# Mutating a minibinder against a LexA DNA-binding domain protein

The target is a LexA repressor DNA-binding domain-containing protein from a Bacillota bacterium.

Target sequence: MITQIQVKILKTIKTYIEKKGYSPSLDELKKEIPLKSKEDLNGQMKSLEKLGCIKKQQSLARSIIITDQGKSLLKLLSN

Starting binder: DNEFNLTEEQEEIVMRKIKRIRELLKQGKKEEAERELEELKREPIGVDEKFSSFLILVVQAMIAMSEEENQ

Predicted complex (target, then binder):
Amino acid sequence: MITQIQVKILKTIKTYIEKKGYSPSLDELKKEIPLKSKEDLNGQMKSLEKLGCIKKQQSLARSIIITDQGKSLLKLLSN
Amino acid sequence: DNEFNLTEEQEEIVMRKIKRIRELLKQGKKEEAERELEELKREPIGVDEKFSSFLILVVQAMIAMSEEENQ
Repeated sequence: MITQIQVKILKTIKTYIEKKGYSPSLDELKKEIPLKSKEDLNGQMKSLEKLGCIKKQQSLARSIIITDQGKSLLKLLSN
Repeated sequence: DNEFNLTEEQEEIVMRKIKRIRELLKQGKKEEAERELEELKREPIGVDEKFSSFLILVVQAMIAMSEEENQ
């Protein structure tokens, strides 16, 4: 089940890529997301990947890609 | 490369469902919104599994965001 924090993570990634032109690092995401640890953030990221909202390469920094499904979800959730 | 593409008809169906769920949540009818979510899981709209899963995901996200103040 997708959660409120997972939607926030997805929005943060999208905004970062739109502004910078490349994927955020995990450290940069953690600064913007109210989670206690990078382990918690990584767990949320795995859930988003399972839900089909992002893709990420293991052990590769700045490898987050928002899928077409993830982009469509965010578009539909915004008013 | 058609990993995820909705037809115009499917987009209209999604937008109509979103408006209904949003209206239910604005009226505080969270239980009715949750009931519609369960109906979507039981009786998916259309035969396209990706479309059906996406619509379920959208409705789940809307309900989850409405719970921000429920602690």

Every structure and change in binding here is a prediction, not a measurement.

## 1. A64S + M65F

Does A64S + M65F weaken binding compared with the template, the best design so far and for now the starting binder?

Yes, predicted binding is much weaker. In the binder's third helix, A64 rests against the target's T3 and M65 against its V7. The variant cannot be placed reliably on the target. A polar serine or a rigid phenyl ring may fit poorly here.

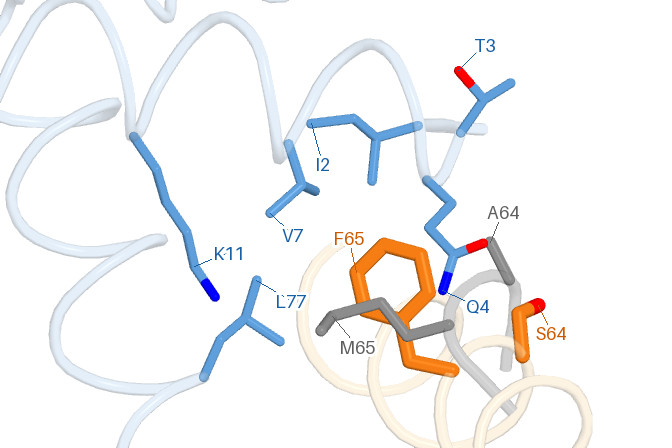
M65F and A64S near the target's T3, Q4 and V7, with old side chains gray, new ones orange and target residues blue. These views use one predicted model apiece and draw its polar contacts as dashes; the discussion ignores those that don't recur across predictions.

## 2. A61K + A64L

Does A61K + A64L bind more tightly or more loosely than the template?

Far more loosely, by prediction. The binder's small A61 and A64 meet the target's L77 and T3, and with both enlarged no trustworthy complex emerges. Lysine may bring charge into a tight, nonpolar spot, though leucine could also be responsible.

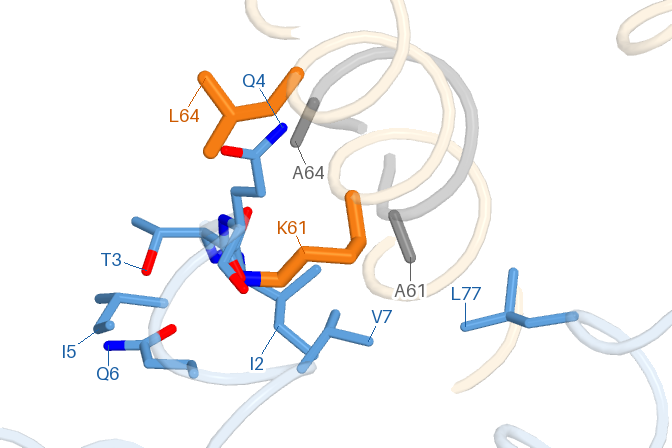
A61K and A64L laid onto the earlier design's pose, near the target's T3, V7 and L77.

## 3. F4Y + A64Y

Is F4Y + A64Y predicted to improve on the template?

No, it is a large setback. The binder's loop residue F4 lies against the target's D68, Q69 and S72, and A64 against its T3. The variant's position is uncertain. Position 4 gains only a hydroxyl while 64 gains a whole ring, so crowding at 64 seems the likelier cause.

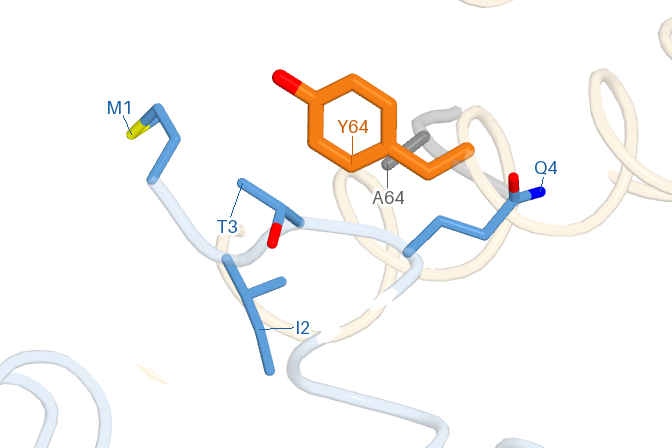
A64Y beside the target's M1, I2, T3 and Q4.

## 4. E3H + E67D

Does E3H + E67D enhance binding?

No, predicted binding is about the same, and the template stays. The binder's E3, in a loop, has no lasting contact, and histidine only grazes the target's D68. In the third helix, either acid at 67 just brushes the target's Q4. Such marginal contacts probably contribute little.

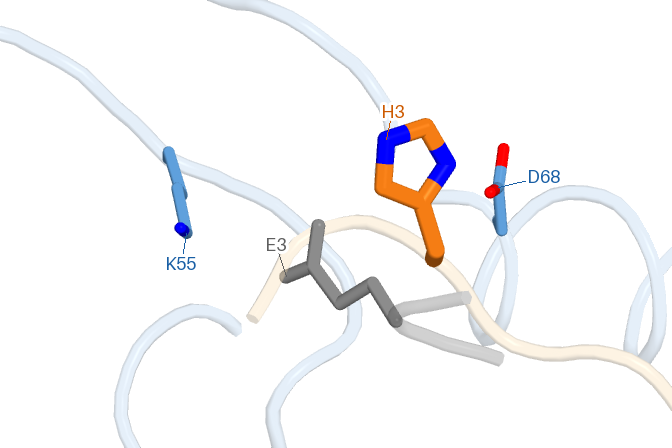
E3H with the target's K55 and D68.

## 5. I18H + F54M

What does I18H + F54M do to affinity?

It lowers predicted affinity. I18, in the binder's first helix, leans on the target's L76, while F54, in the third, spreads across the target's Q69, S72, L73 and L76. The variant has no dependable placement. Polar histidine and flexible methionine may cover these leucines less well.

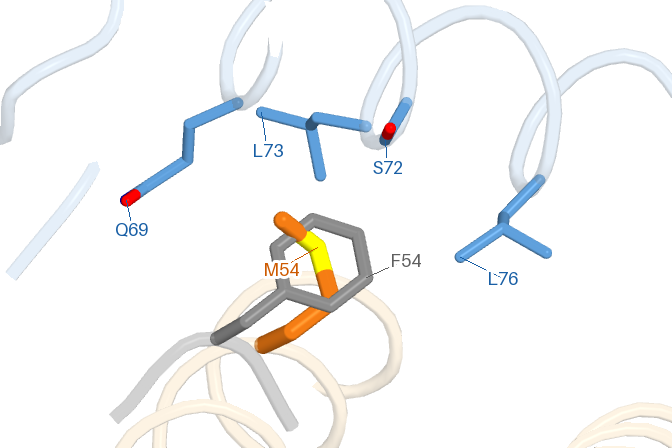
F54M facing the target's Q69, S72, L73 and L76.

## 6. D1S + A64V

Does D1S + A64V make this a weaker binder?

No, it is predicted to be stronger, and it becomes the template. Binder position 1 stays clear of the target. Where A64 met the target's T3, V64 sits against its Q4, with a backbone hydrogen bond, and the binder's E67 now hydrogen-bonds to Q4 too. Compact valine may fit where leucine and tyrosine would not, although each came with another mutation.

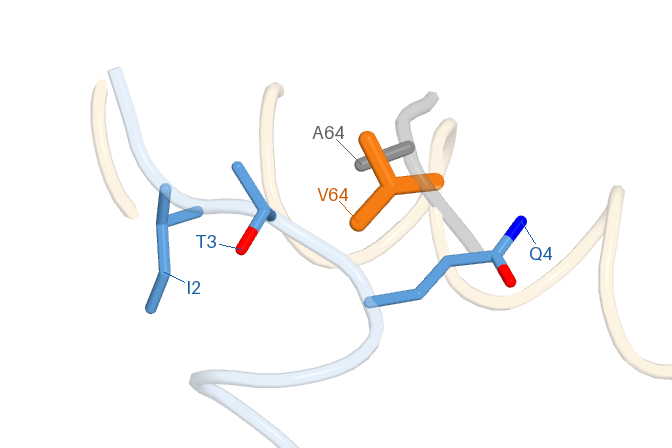
A64V next to the target's I2, T3 and Q4.

## 7. F54Y + Q60F + M62S

Is binding tighter or looser with F54Y + Q60F + M62S?

It is predicted to be much looser. Along the binder's third helix, F54 covers the target's L73 and L76, Q60 its M1 and I2, and M62 its L77. No convincing complex forms. Hydroxyls beside the leucines or a ring at the target's N-terminus could each be costly.

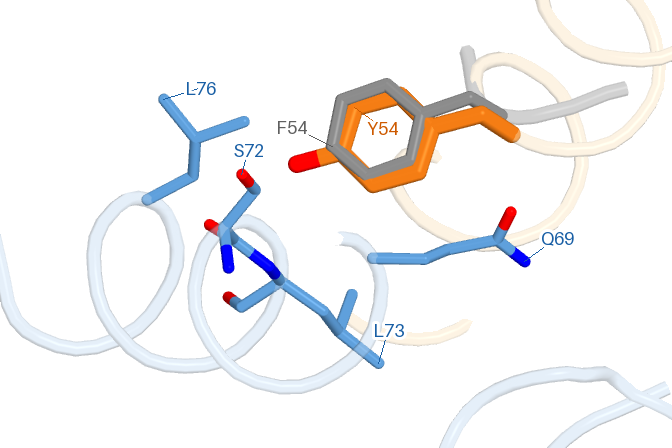
F54Y opposite the target's Q69, S72, L73 and L76.

## 8. N2D + V58K + E67S

Is N2D + V58K + E67S an improvement on the template?

No, it is predicted to be far worse, and its placement is unresolved. The binder's N2 only skims the target's D68, but V58 nestles against the target's L73 and L76, and E67 hydrogen-bonds to its Q4. Burying lysine among leucines is a plausible cause, and serine may be too short to keep the bond.

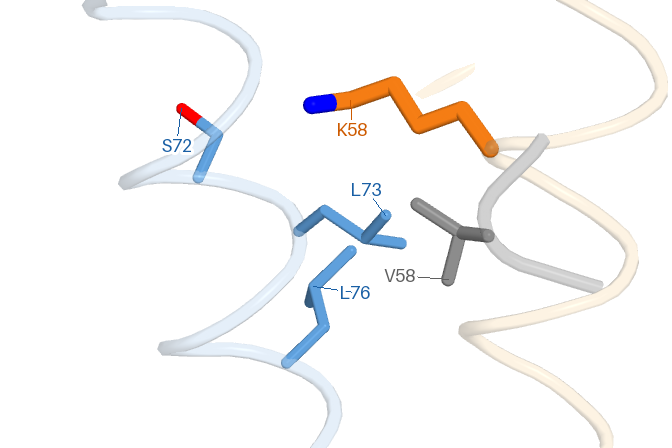
V58K near the target's S72, L73 and L76.

## 9. E3N + V14L

Does E3N + V14L enhance binding?

Yes, it enhances predicted binding and becomes the template. The binder's N3 gives up E3's faint contact with the target's D68, and L14, in the first helix, meets the target's L76 more lightly than valine did. Elsewhere, the binder's V64 gains contact with the target's T3. These shifts do not clearly explain the improvement.

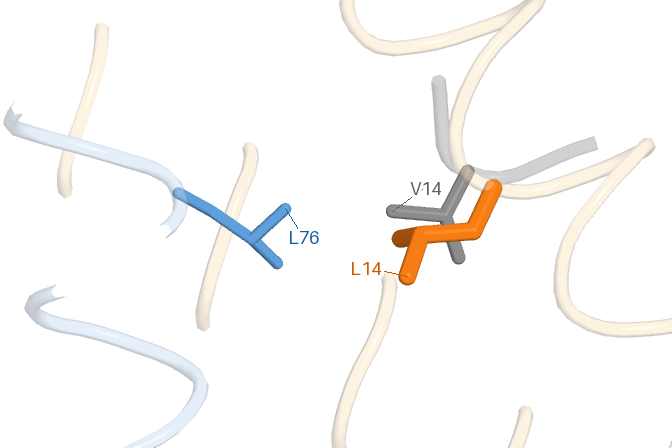
V14L beside the target's L76.

## 10. R22T + Q60W

How does R22T + Q60W affect affinity?

Predicted affinity drops sharply. R22, in the binder's first helix, hydrogen-bonds to the backbone of the target's L76 and N79, whereas short threonine makes no lasting contact. The binder's W60 lies against the target's M1 and I2, as glutamine did. Losing arginine's hold on the target's C-terminal end is the more visible explanation.

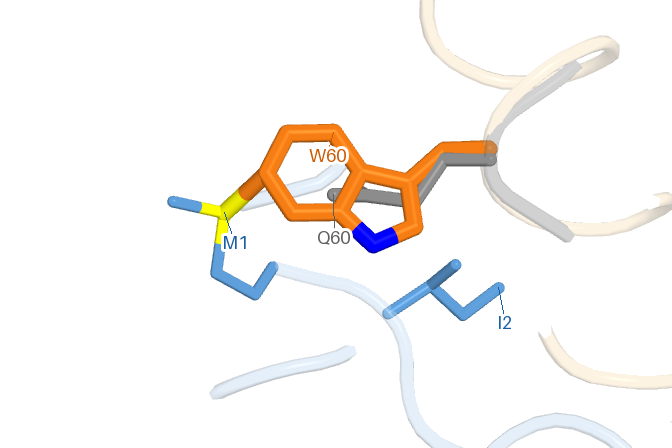
Q60W with the target's M1 and I2.

## 11. R22V + Q60D + M62E

Does R22V + Q60D + M62E weaken binding?

Yes, greatly, according to the prediction, which cannot settle on a bound arrangement. Valine cannot make the binder's R22 side-chain bonds to the target's L76 and N79. Acids also replace the binder's Q60, against the target's M1 and I2, and M62, lightly against its L77. These greasy neighbours probably suit carboxylates poorly.

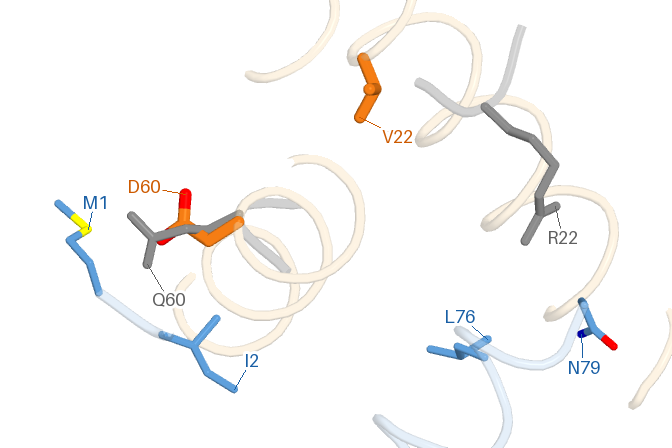
Q60D and R22V with the target's M1, I2, L76 and N79.

## 12. R22Q + M65L

Does R22Q + M65L bind more tightly or more loosely than the template?

More loosely, by prediction. The binder's Q22 loses arginine's hydrogen bonds and only brushes the target's N79. Its L65 keeps methionine's contact with the target's V7 and also reaches L77. The lost bonds may outweigh the added packing, consistent with the other replacements of R22.

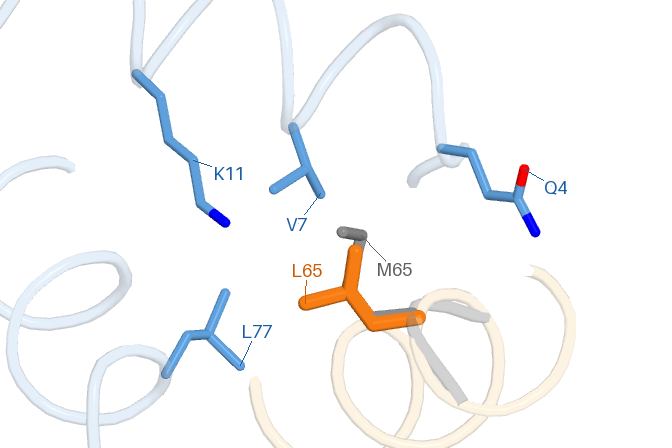
M65L near the target's Q4, V7, K11 and L77.

## 13. F54Y + E68V

Is F54Y + E68V predicted to improve on the template?

No, it falls far behind. The binder's Y54 still touches the target's Q69 and L76, but trades packing against S72 and L73 for hydrogen bonds to S72 and the L73 backbone. Late in the third helix, V68 swaps glutamate's salt bridge with the target's K8 for contact with its Q4. Either exchange could hurt, since a buried hydroxyl's bonds may not repay the cost of shedding water.

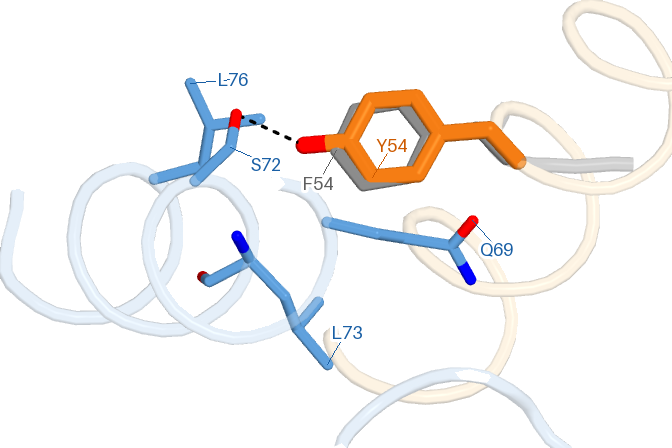
F54Y among the target's Q69, S72, L73 and L76.

## 14. S1R + L57F

Does S1R + L57F enhance binding?

No, it greatly reduces predicted binding. Binder position 1 remains out of contact. In the third helix, L57 fits among the target's I2, L51, Q69 and L73. Phenylalanine exchanges Q69 for C53, and the binder's neighbouring V58 loses its contact with the target's L73. The larger ring may disturb the packing around it.

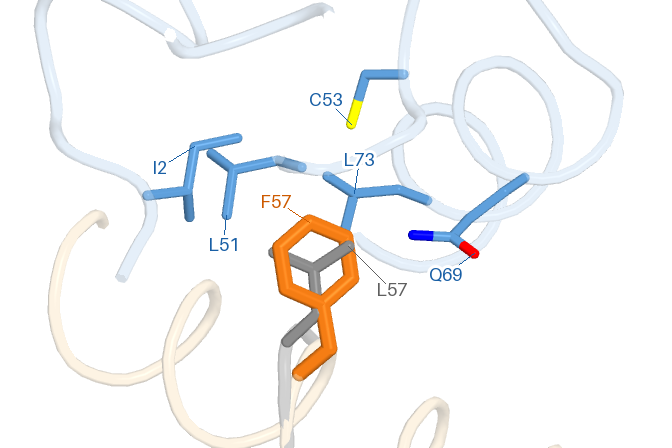
L57F amid the target's I2, L51, C53, Q69 and L73.

## 15. L14Y + M65F

What happens to affinity with L14Y + M65F?

Predicted affinity falls steeply, and the variant finds no reliable position. In the template, the binder's L14 grazes the target's L76 and M65 rests against its V7. M65F also featured in step 1, suggesting that a ring fits badly there, though tyrosine may share the blame.

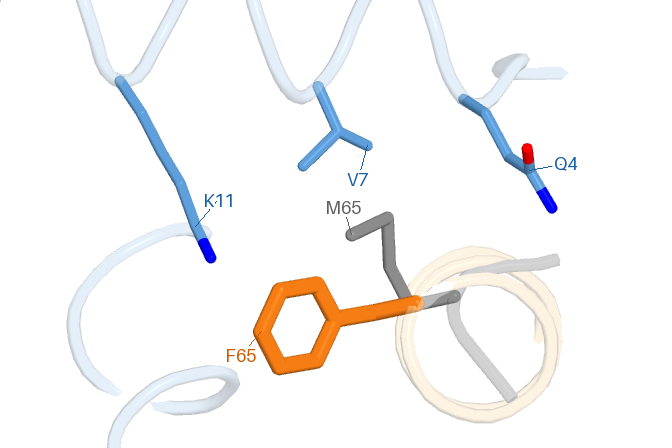
M65F by the target's Q4, V7 and K11.

## 16. Q60K + M65V + E68A

Does Q60K + M65V + E68A make this a weaker binder?

No, predicted binding is stronger, and this becomes the template. The binder's K60 keeps glutamine's contacts with the target's M1 and I2, perhaps through its hydrocarbon stem. V65 touches the target's L77 as well as V7, as leucine did in step 12, but here R22 is intact. A68 gives up the salt bridge to the target's K8 and meets its Q4. No mutation can be credited separately, but the bridge appears dispensable, which points suspicion in step 13 toward F54Y.

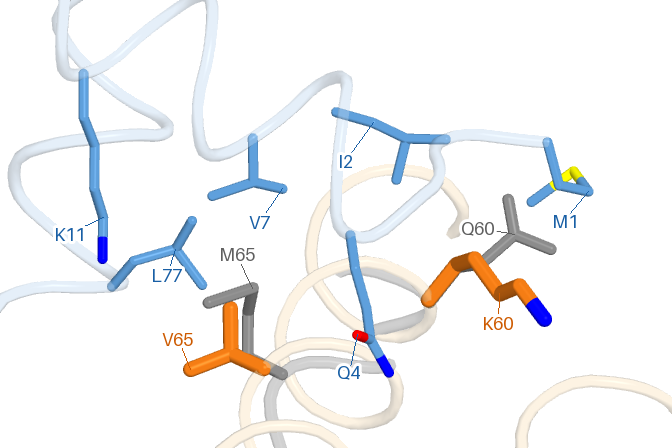
M65V and Q60K with the target's M1, I2, V7 and L77.

## 17. L6M + P44A + E49P

Is binding tighter or looser with L6M + P44A + E49P?

It is predicted to be looser. The binder's loop positions 6 and 44 and third-helix position 49 have no lasting target contact before or after, so contacts offer no explanation. Removing one proline and adding another may alter the binder's own shape.

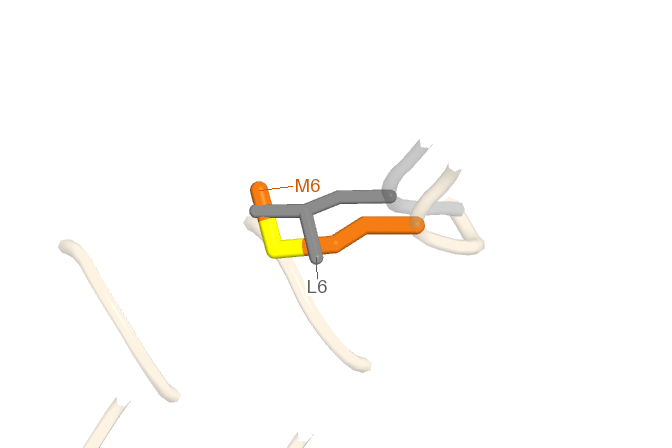
L6M, with no target residue close enough to be drawn.

## 18. F54Y + I56V + M62Q

Is F54Y + I56V + M62Q an improvement on the template?

No, it is predicted to be much worse, with no credible placement. The binder's F54 covers the target's L73 and L76, I56 touches its M1, and M62 its L77. The mutations add polarity or remove bulk at these nonpolar contacts. Every variant with F54Y fares badly, though none tests it alone.

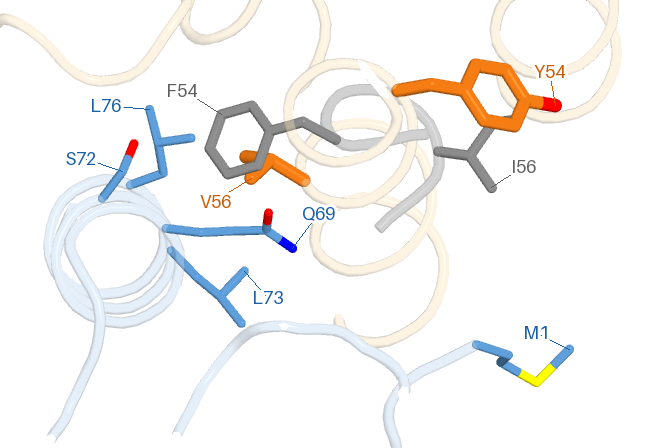
F54Y and I56V near the target's M1, Q69, S72, L73 and L76.

## The resulting design

The best design comes from step 16 and carries D1S + E3N + V14L + Q60K + A64V + M65V + E68A. It is predicted to bind far better than the starting binder, with a confidently modelled interface.

Final binder: SNNFNLTEEQEEILMRKIKRIRELLKQGKKEEAERELEELKREPIGVDEKFSSFLILVVKAMIVVSEAENQ

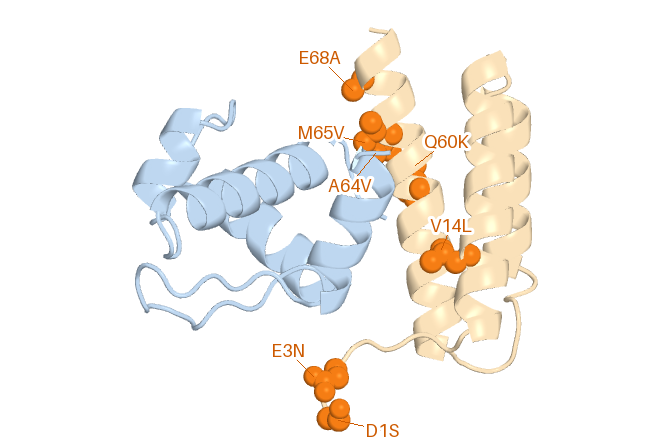
The final complex, with the target pale blue, the binder pale orange and side chains that differ from the start as orange spheres.

## What does this target want from a binder?

The predictions favor close nonpolar packing, mostly from the binder's third helix, against the target's L73, L76 and L77. The binder's F54, L57 and V58 form the centre, supported by I18, a small A61 and a hydrophobic M62, while F4 meets the target's Q69. A long hydrogen-bond donor, R22, holds the backbone of the target's L76 and N79.

Near the target's N-terminus, they favor the binder's I56 and a long, flexible K60 against M1, with K60 also reaching I2. Compact V64, V65 and A68 cover the target's Q4 and V7.

They disfavor variants with tyrosine at binder position 54, rings at 57, 60, 64 or 65, charged or polar residues at 58, 61 or 62, or a shorter side chain at 22. Because every step combines mutations, these preferences are inferences, best supported where they recur, as with R22 and F54.